Side-chain replacements in a nanobody modelled against a bacterial nucleotidyltransferase domain

The target, a bacterial nucleotidyltransferase domain-containing protein, had this sequence: MTMLIQVDEHLATQEITPELLDYIVQKIVREINPQKIILFGSRARGDFRPDSDIDLFIVYDGEEPNRTVLRRLGHLLWGYPFGVDMIVNKPEQVRQNLEGRNPLYLYHIFQDGMVLYERR

The starting binder, a nanobody numbered here sequentially along its chain, had this one: EVQLVESGGGLVQPGGSLRLSCVGSGRNVSLMPRGWYRQAPGQEPEFLARISFPGTTEYADSVKGRFTISRDLAKSTVYLQMDYLKPEDTAVYYCNAEQPLSGFDAWGQGTQVTVSS

The predicted pose of the binder on its target:
Amino acid sequence: MTMLIQVDEHLATQEITPELLDYIVQKIVREINPQKIILFGSRARGDFRPDSDIDLFIVYDGEEPNRTVLRRLGHLLWGYPFGVDMIVNKPEQVRQNLEGRNPLYLYHIFQDGMVLYERR
Amino acid sequence: EVQLVESGGGLVQPGGSLRLSCVGSGRNVSLMPRGWYRQAPGQEPEFLARISFPGTTEYADSVKGRFTISRDLAKSTVYLQMDYLKPEDTAVYYCNAEQPLSGFDAWGQGTQVTVSS
């Protein structure tokens, strides 16, 4: 970690508000132009504690490897007072996991989740 | 658990303006797409406008250019600015909150708008 990296003051908070979520979503959209962003986990269900992570599921249909995309997003979003966990999938991965009836996809993401962004 | 309360209706002359408010409460209401609908006596409900969490708006052709949807995320409130009102805009106006993945909708009780000379 370098001490020369500029801090995004909008992210320097422990309070997870709809405004913070909107700002995070816009920052992700500008960085990688994803197809869809879904909030899941305790914050989507409404059973979170104040220190619960923000769980984001990101559908990315671009050409970069998902690990590269995740690393880029981590440079933007990790290291702030809130916790954020991100899963990046290509659309084909989403299709395969739904057809395979993966419970994480069927229930926690695509049933309990809240769509925060979807490309037109 | 999600509750919505409309306000701002009333009697207005043709050509006038009104601003409706829809205050939401309950789990995640600020993250839900919010919309406005209206229903006049003897008519089917009519979609007017919708705003999604990212801020994308959609309008029915019948009101495009006269009605503007907006919101205040901090207050969980959605607004409908209605300009150049006509007698045919007379109706009860309802707001809703949608959760597309589960298909759940919440509705307010409505506020009356009457446009009459």

The site spanned a target helix from Pro18 to Asp22, a helix end and loop from Arg43 to Gly46, and a stretch from Phe110 into the strand carrying Met114 through Tyr117. The nanobody reached it with all three CDR loops and a little framework. Every structure here was computed, and every verdict on binding was inferred from those models without any measurement. Each candidate was built from and compared with the best design so far, called the template.

The first candidate combined S30F in CDR1 with P54I in CDR2 and was predicted to be neutral. Phe30 rested on target Pro18, as serine had. Ile54 kept target Tyr117 but traded Leu116 for Val25, while binder Leu31 lost target Leu21. These nonpolar gains and losses may have cancelled, and the template stayed unchanged.

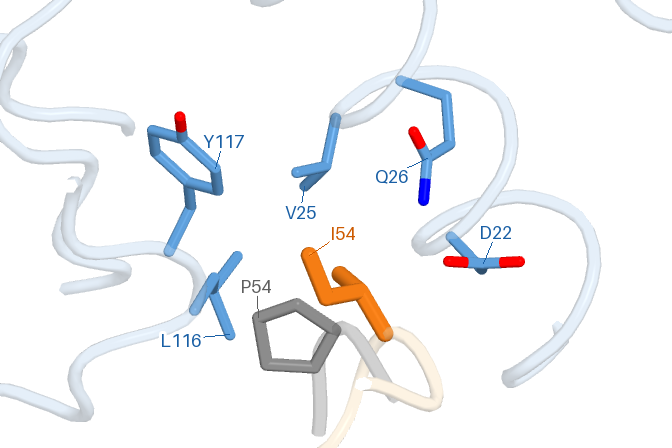
P54I beside target Val25, Leu116 and Tyr117, with the old side chain gray, the new one orange and target residues blue. In every panel, a dashed line is a polar contact in that particular model; the text counts only contacts that most of the models share.

Next came T56F and E58D, both in CDR2, a pair predicted to be beneficial. Thr56 had only grazed target Arg120, whereas Phe56 lay against target Tyr117, a natural partner for an aromatic ring. Glu58 had made no lasting contact, and the shorter Asp58 just reached the oppositely charged Arg120. Binder Leu31 lost target Leu116. Either replacement could have supplied the gain, and both entered the template.

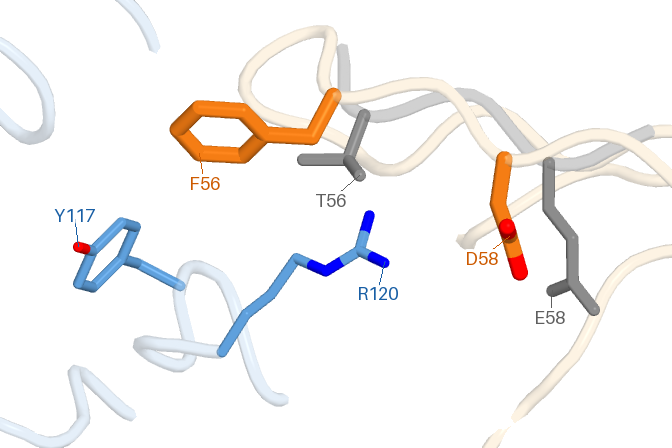
T56F and E58D with target Tyr117 and Arg120.

Q99N, in CDR3, was predicted to be beneficial. Glutamine and asparagine both hydrogen-bonded to the backbone of target Gly113, so the contacts did not explain the difference, though a shorter amide might hold that bond with less loss of freedom. Asn99 was carried forward.

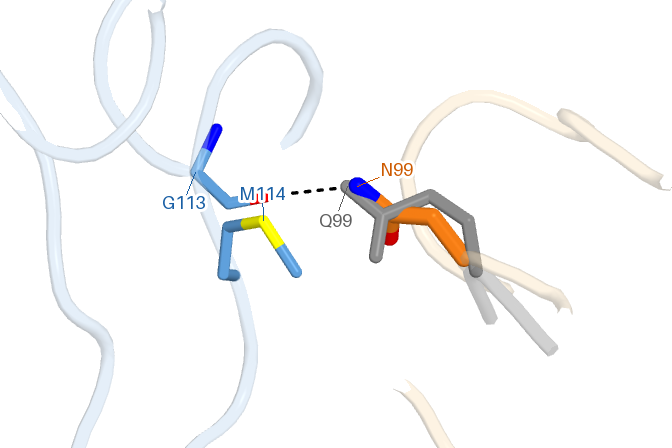
Q99N with target Gly113 and Met114.

For R27T in CDR1 with S102F in CDR3, the prediction was strongly deleterious. Binder Arg27 had hydrogen-bonded to the backbone of target Arg45 and leaned on Gly46, while Ser102 had brushed target Gln111. The candidate could not be placed reliably on the target. Threonine may have lacked the reach, or phenylalanine may have suited its polar neighbour poorly.

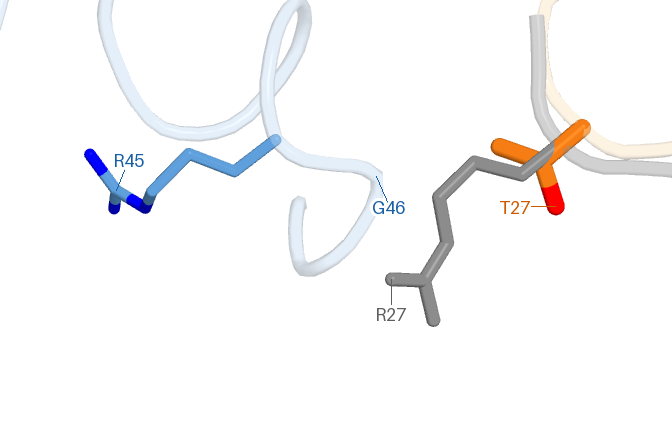
R27T with target Arg45 and Gly46.

P54F on its own was predicted to be strongly deleterious. Binder Pro54 had sat against target Leu116 and Tyr117, and with phenylalanine the model found no trustworthy arrangement. Exchanging a compact, rigid residue for a large ring may have unsettled CDR2 in this particular sequence.

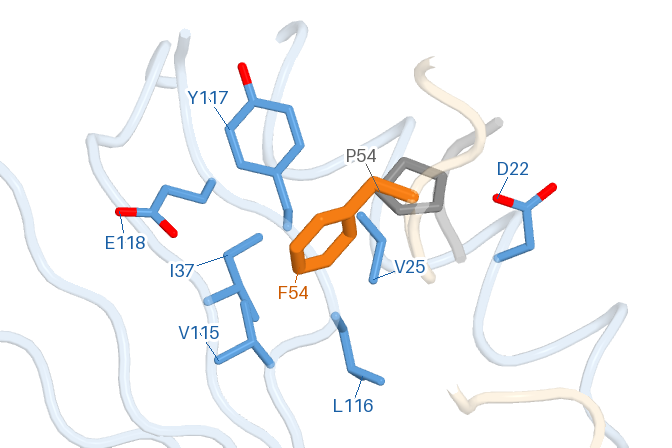
P54F laid onto the template's pose, near target Val25, Leu116 and Tyr117.

The following candidate carried N28S and L101F, and was predicted to be highly deleterious. Asn28 in CDR1 had hydrogen-bonded to the backbone of target Arg43 and Ala44 and touched Met114. Leu101 in CDR3 had nestled among target Ile38, Phe110, Gln111, Gly113 and Val115. The binding mode became uncertain, perhaps because serine was too short or the rigid ring fitted badly.

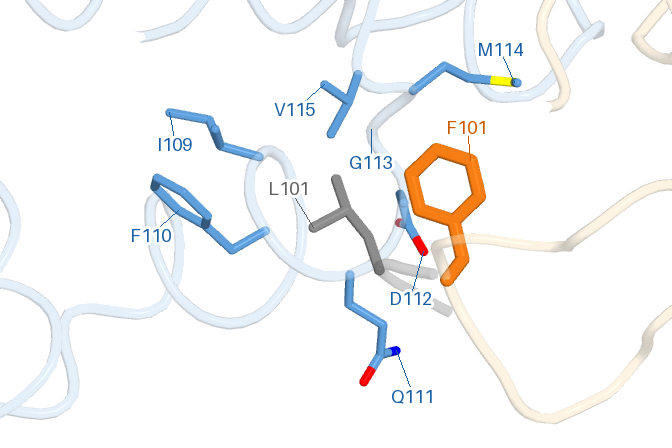
L101F laid onto the template's pose, near target Phe110, Gly113 and Val115.

A strongly deleterious effect was predicted for N28W alone. The small amide of binder Asn28 had suited the exposed backbone of target Arg43 and Ala44. Tryptophan is far bulkier and probably could not reproduce those hydrogen bonds, and no dependable complex emerged.

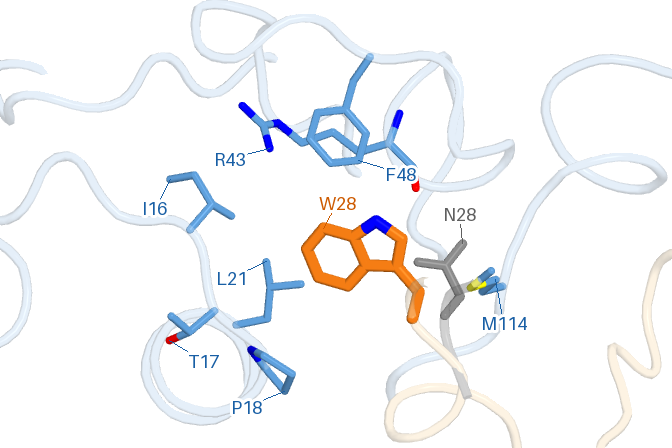
N28W among target Pro18, Arg43, Phe48 and Met114.

F53M together with S102I was predicted to be severely deleterious. Phe53 in CDR2 had bridged the target's helix and strand, touching Pro18, Leu21, Asp22 and Leu116. Methionine is hydrophobic but lacks that broad, flat face, and isoleucine removed the binder's hydroxyl near target Gln111. Either might have left the docking unresolved.

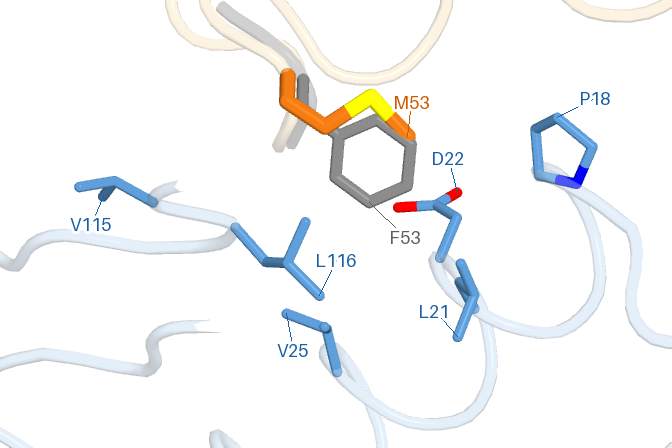
F53M laid onto the template's pose, near target Pro18, Leu21, Asp22 and Leu116.

Pairing R27T with D58N was predicted to be deleterious. Binder Thr27 still touched target Gly46 but lost the hydrogen bond to the Arg45 backbone. Binder Asp58, which in this template formed a salt bridge with target Arg120, gave way to an uncharged amide with no stable partner. Both losses plausibly mattered. The complex still formed in the model, however, so Thr27 did not always prevent docking.

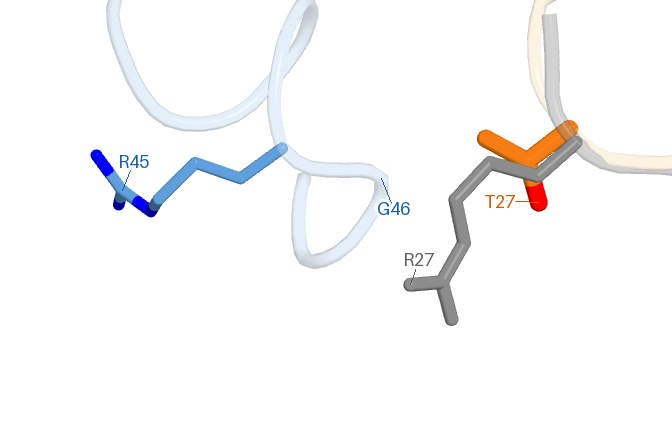
R27T beside target Arg45 and Gly46.

Two CDR1 replacements, N28H and S30H, were together predicted to be strongly deleterious, leaving the nanobody's position in doubt. Histidine can form hydrogen bonds, but its ring may not have met target Arg43 and Ala44 as Asn28 did. Binder position 30, against target Pro18, had accepted a ring in the neutral candidate, which cast more suspicion on position 28.

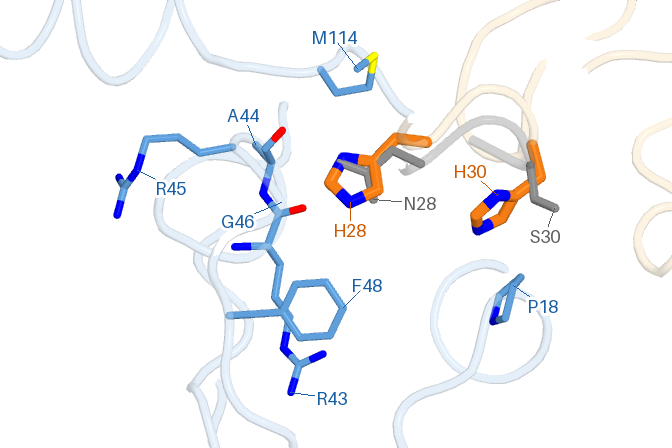
N28H and S30H with target Pro18, Arg43, Ala44 and Met114.

F53Y with D58S was predicted to be very deleterious, and the model settled on no credible complex. Tyrosine added a hydroxyl to the binder ring that had lain against target Leu21 and Leu116, while serine removed the charge facing target Arg120. The pair could not show whether tyrosine itself was tolerated.

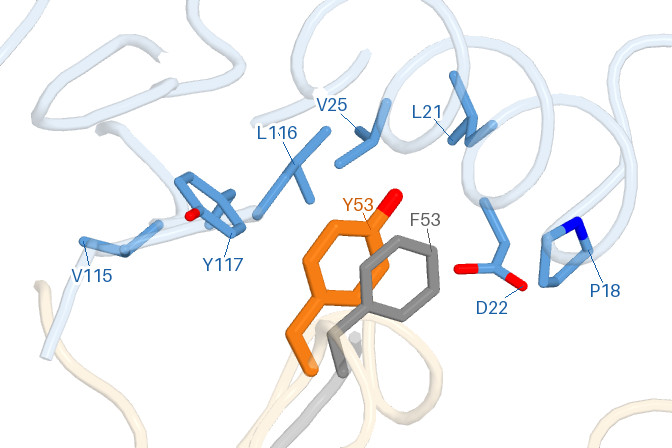
F53Y laid onto the template's pose, near target Leu21, Asp22 and Leu116.

The prediction for L31P, in CDR1, was strongly deleterious. Leucine had covered a hydrophobic patch formed by target Pro18, Leu21 and Leu116. Proline reaches less far and constrains the backbone, and either property could explain why the candidate had no clear placement.

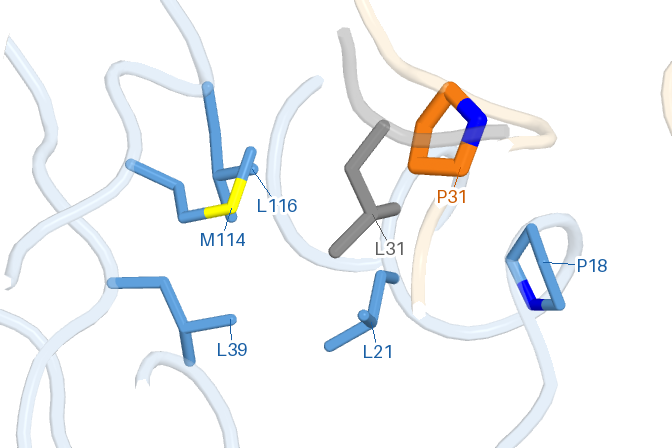
L31P laid onto the template's pose, near target Pro18, Leu21 and Leu116.

Another candidate joined F53P to L101G and was predicted to be severely deleterious. It removed both the binder's ring against target Leu21 and Leu116 and its leucine against target Ile38, Phe110 and Val115. Losing so much nonpolar surface probably accounted for the lack of a convincing fit.

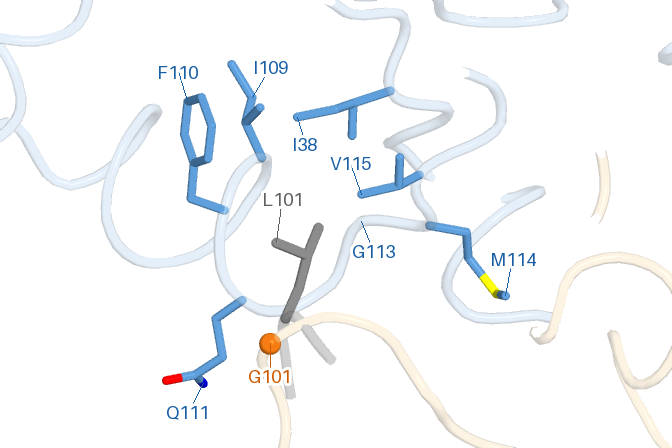
L101G laid onto the template's pose, near target Ile38, Phe110 and Val115.

D58S by itself was predicted to be strongly deleterious. The salt bridge from binder Asp58 to target Arg120 vanished, and serine found no lasting contact. This suggested that the charge pair mattered, and that D58S could have sufficed to spoil the Tyr53 candidate. The contacts did not explain why asparagine here, even alongside R27T, had cost less.

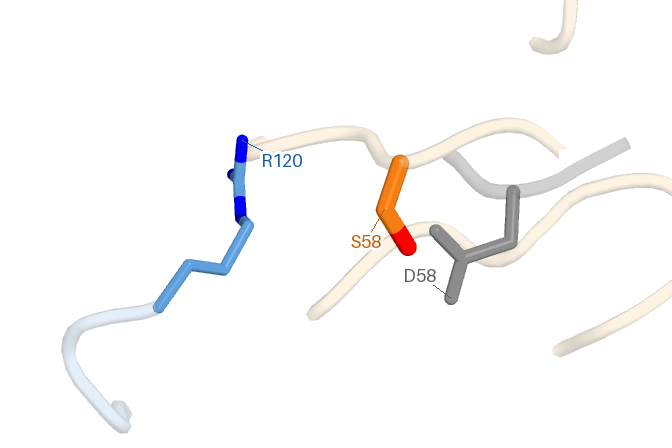
D58S with target Arg120.

F53V and L101W, taken together, were predicted to be highly deleterious, with no reliable binding geometry. Valine may have been too small to span the target's helix and strand as binder Phe53 had. Tryptophan may have been too large for the space that binder Leu101 occupied beside target Phe110 and Val115.

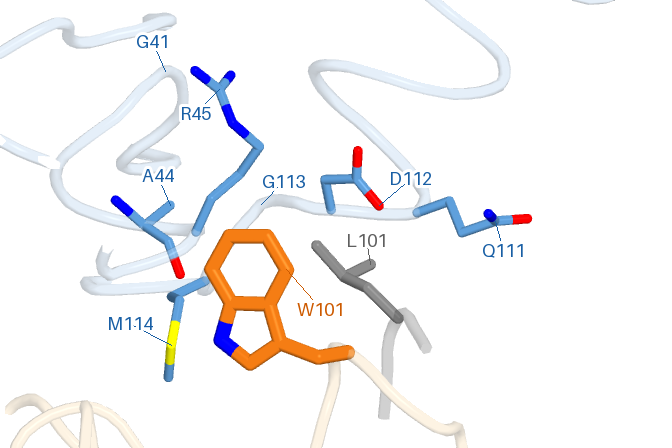
L101W laid onto the template's pose, near target Ala44, Gln111, Gly113 and Met114.

P54F combined with S102N was predicted to be strongly beneficial. Binder Phe54 gave up proline's contact with target Leu116, kept Tyr117, and reached Val25, Gln26 and Val29 along the helix. Binder Asn102 pressed against target Gln111 and hydrogen-bonded to its backbone, where serine had hardly made contact. Binder Phe53 lost target Pro18.

P54F alone had been strongly deleterious on the same template, so S102N made the difference in this setting, perhaps by securing CDR3 enough for the new ring to settle. Because S102N was never tried alone, the contribution of Phe54 remained unknown. Both replacements joined the template.

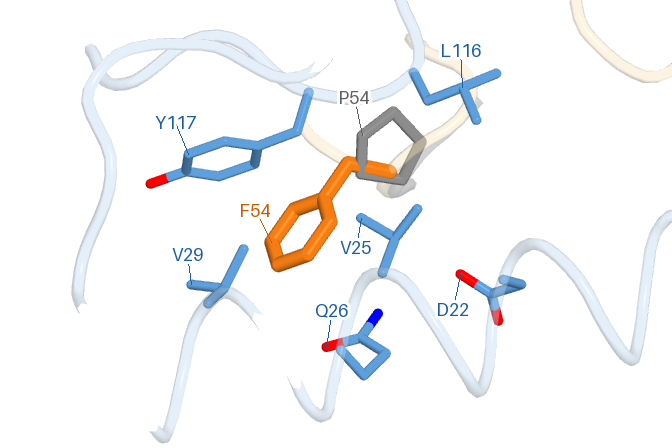
P54F with target Val25, Gln26, Val29 and Tyr117.

On that template, N28G with L101N was predicted to be strongly deleterious. Glycine removed the binder amide that had bonded to target Arg43 and Ala44, and asparagine put a polar group where leucine had met target Ile38, Phe110 and Val115. Either could have been why the complex was no longer well defined.

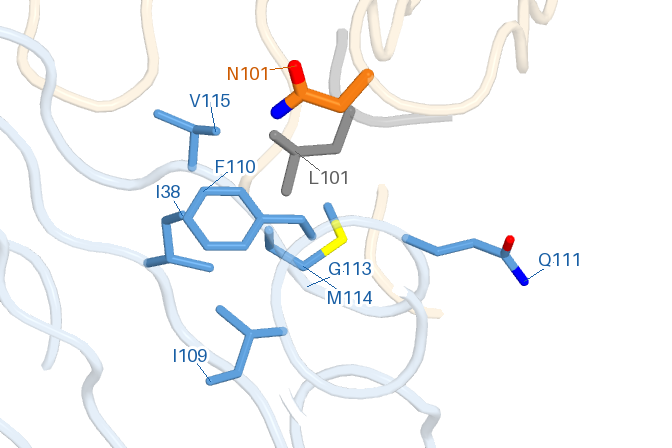
L101N laid onto the template's pose, near target Ile38, Phe110 and Val115.

The best design overall therefore carried P54F, T56F, E58D, Q99N and S102N. It was predicted to bind far better than the starting nanobody, with a confidently modelled interface.

Its sequence was: EVQLVESGGGLVQPGGSLRLSCVGSGRNVSLMPRGWYRQAPGQEPEFLARISFFGFTDYADSVKGRFTISRDLAKSTVYLQMDYLKPEDTAVYYCNAENPLNGFDAWGQGTQVTVSS

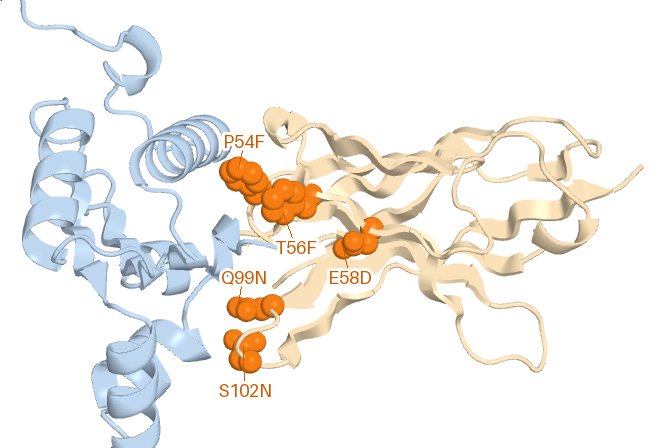
The whole final complex, with the target pale blue, the binder pale orange and side chains that differ from the start as orange spheres.

Against this target, the predictions favored a hydrophobic centre: binder Leu31 and Phe53 over target Leu21 and Leu116, and Leu101 against target Ile38, Phe110 and Val115. They favored aromatic rings at binder positions 54 and 56 near target Tyr117, although neither was shown to help alone and Phe54 succeeded only alongside Asn102.

Around that centre they favored short amides facing exposed target backbone, with binder Asn28 at Arg43 and Ala44, Asn99 at Gly113, and Asn102 at Gln111. They also favored aspartate at position 58 opposite target Arg120 and, more tentatively, the long reach of binder Arg27 toward target Gly46.

The clearest things to avoid were tryptophan at binder position 28, proline at 31, loss of the charge at 58, and Phe54 with serine still at 102. Every candidate that changed Phe53 or Leu101, or made position 102 hydrophobic, also fared badly, but each carried a second replacement, so those warnings were less certain.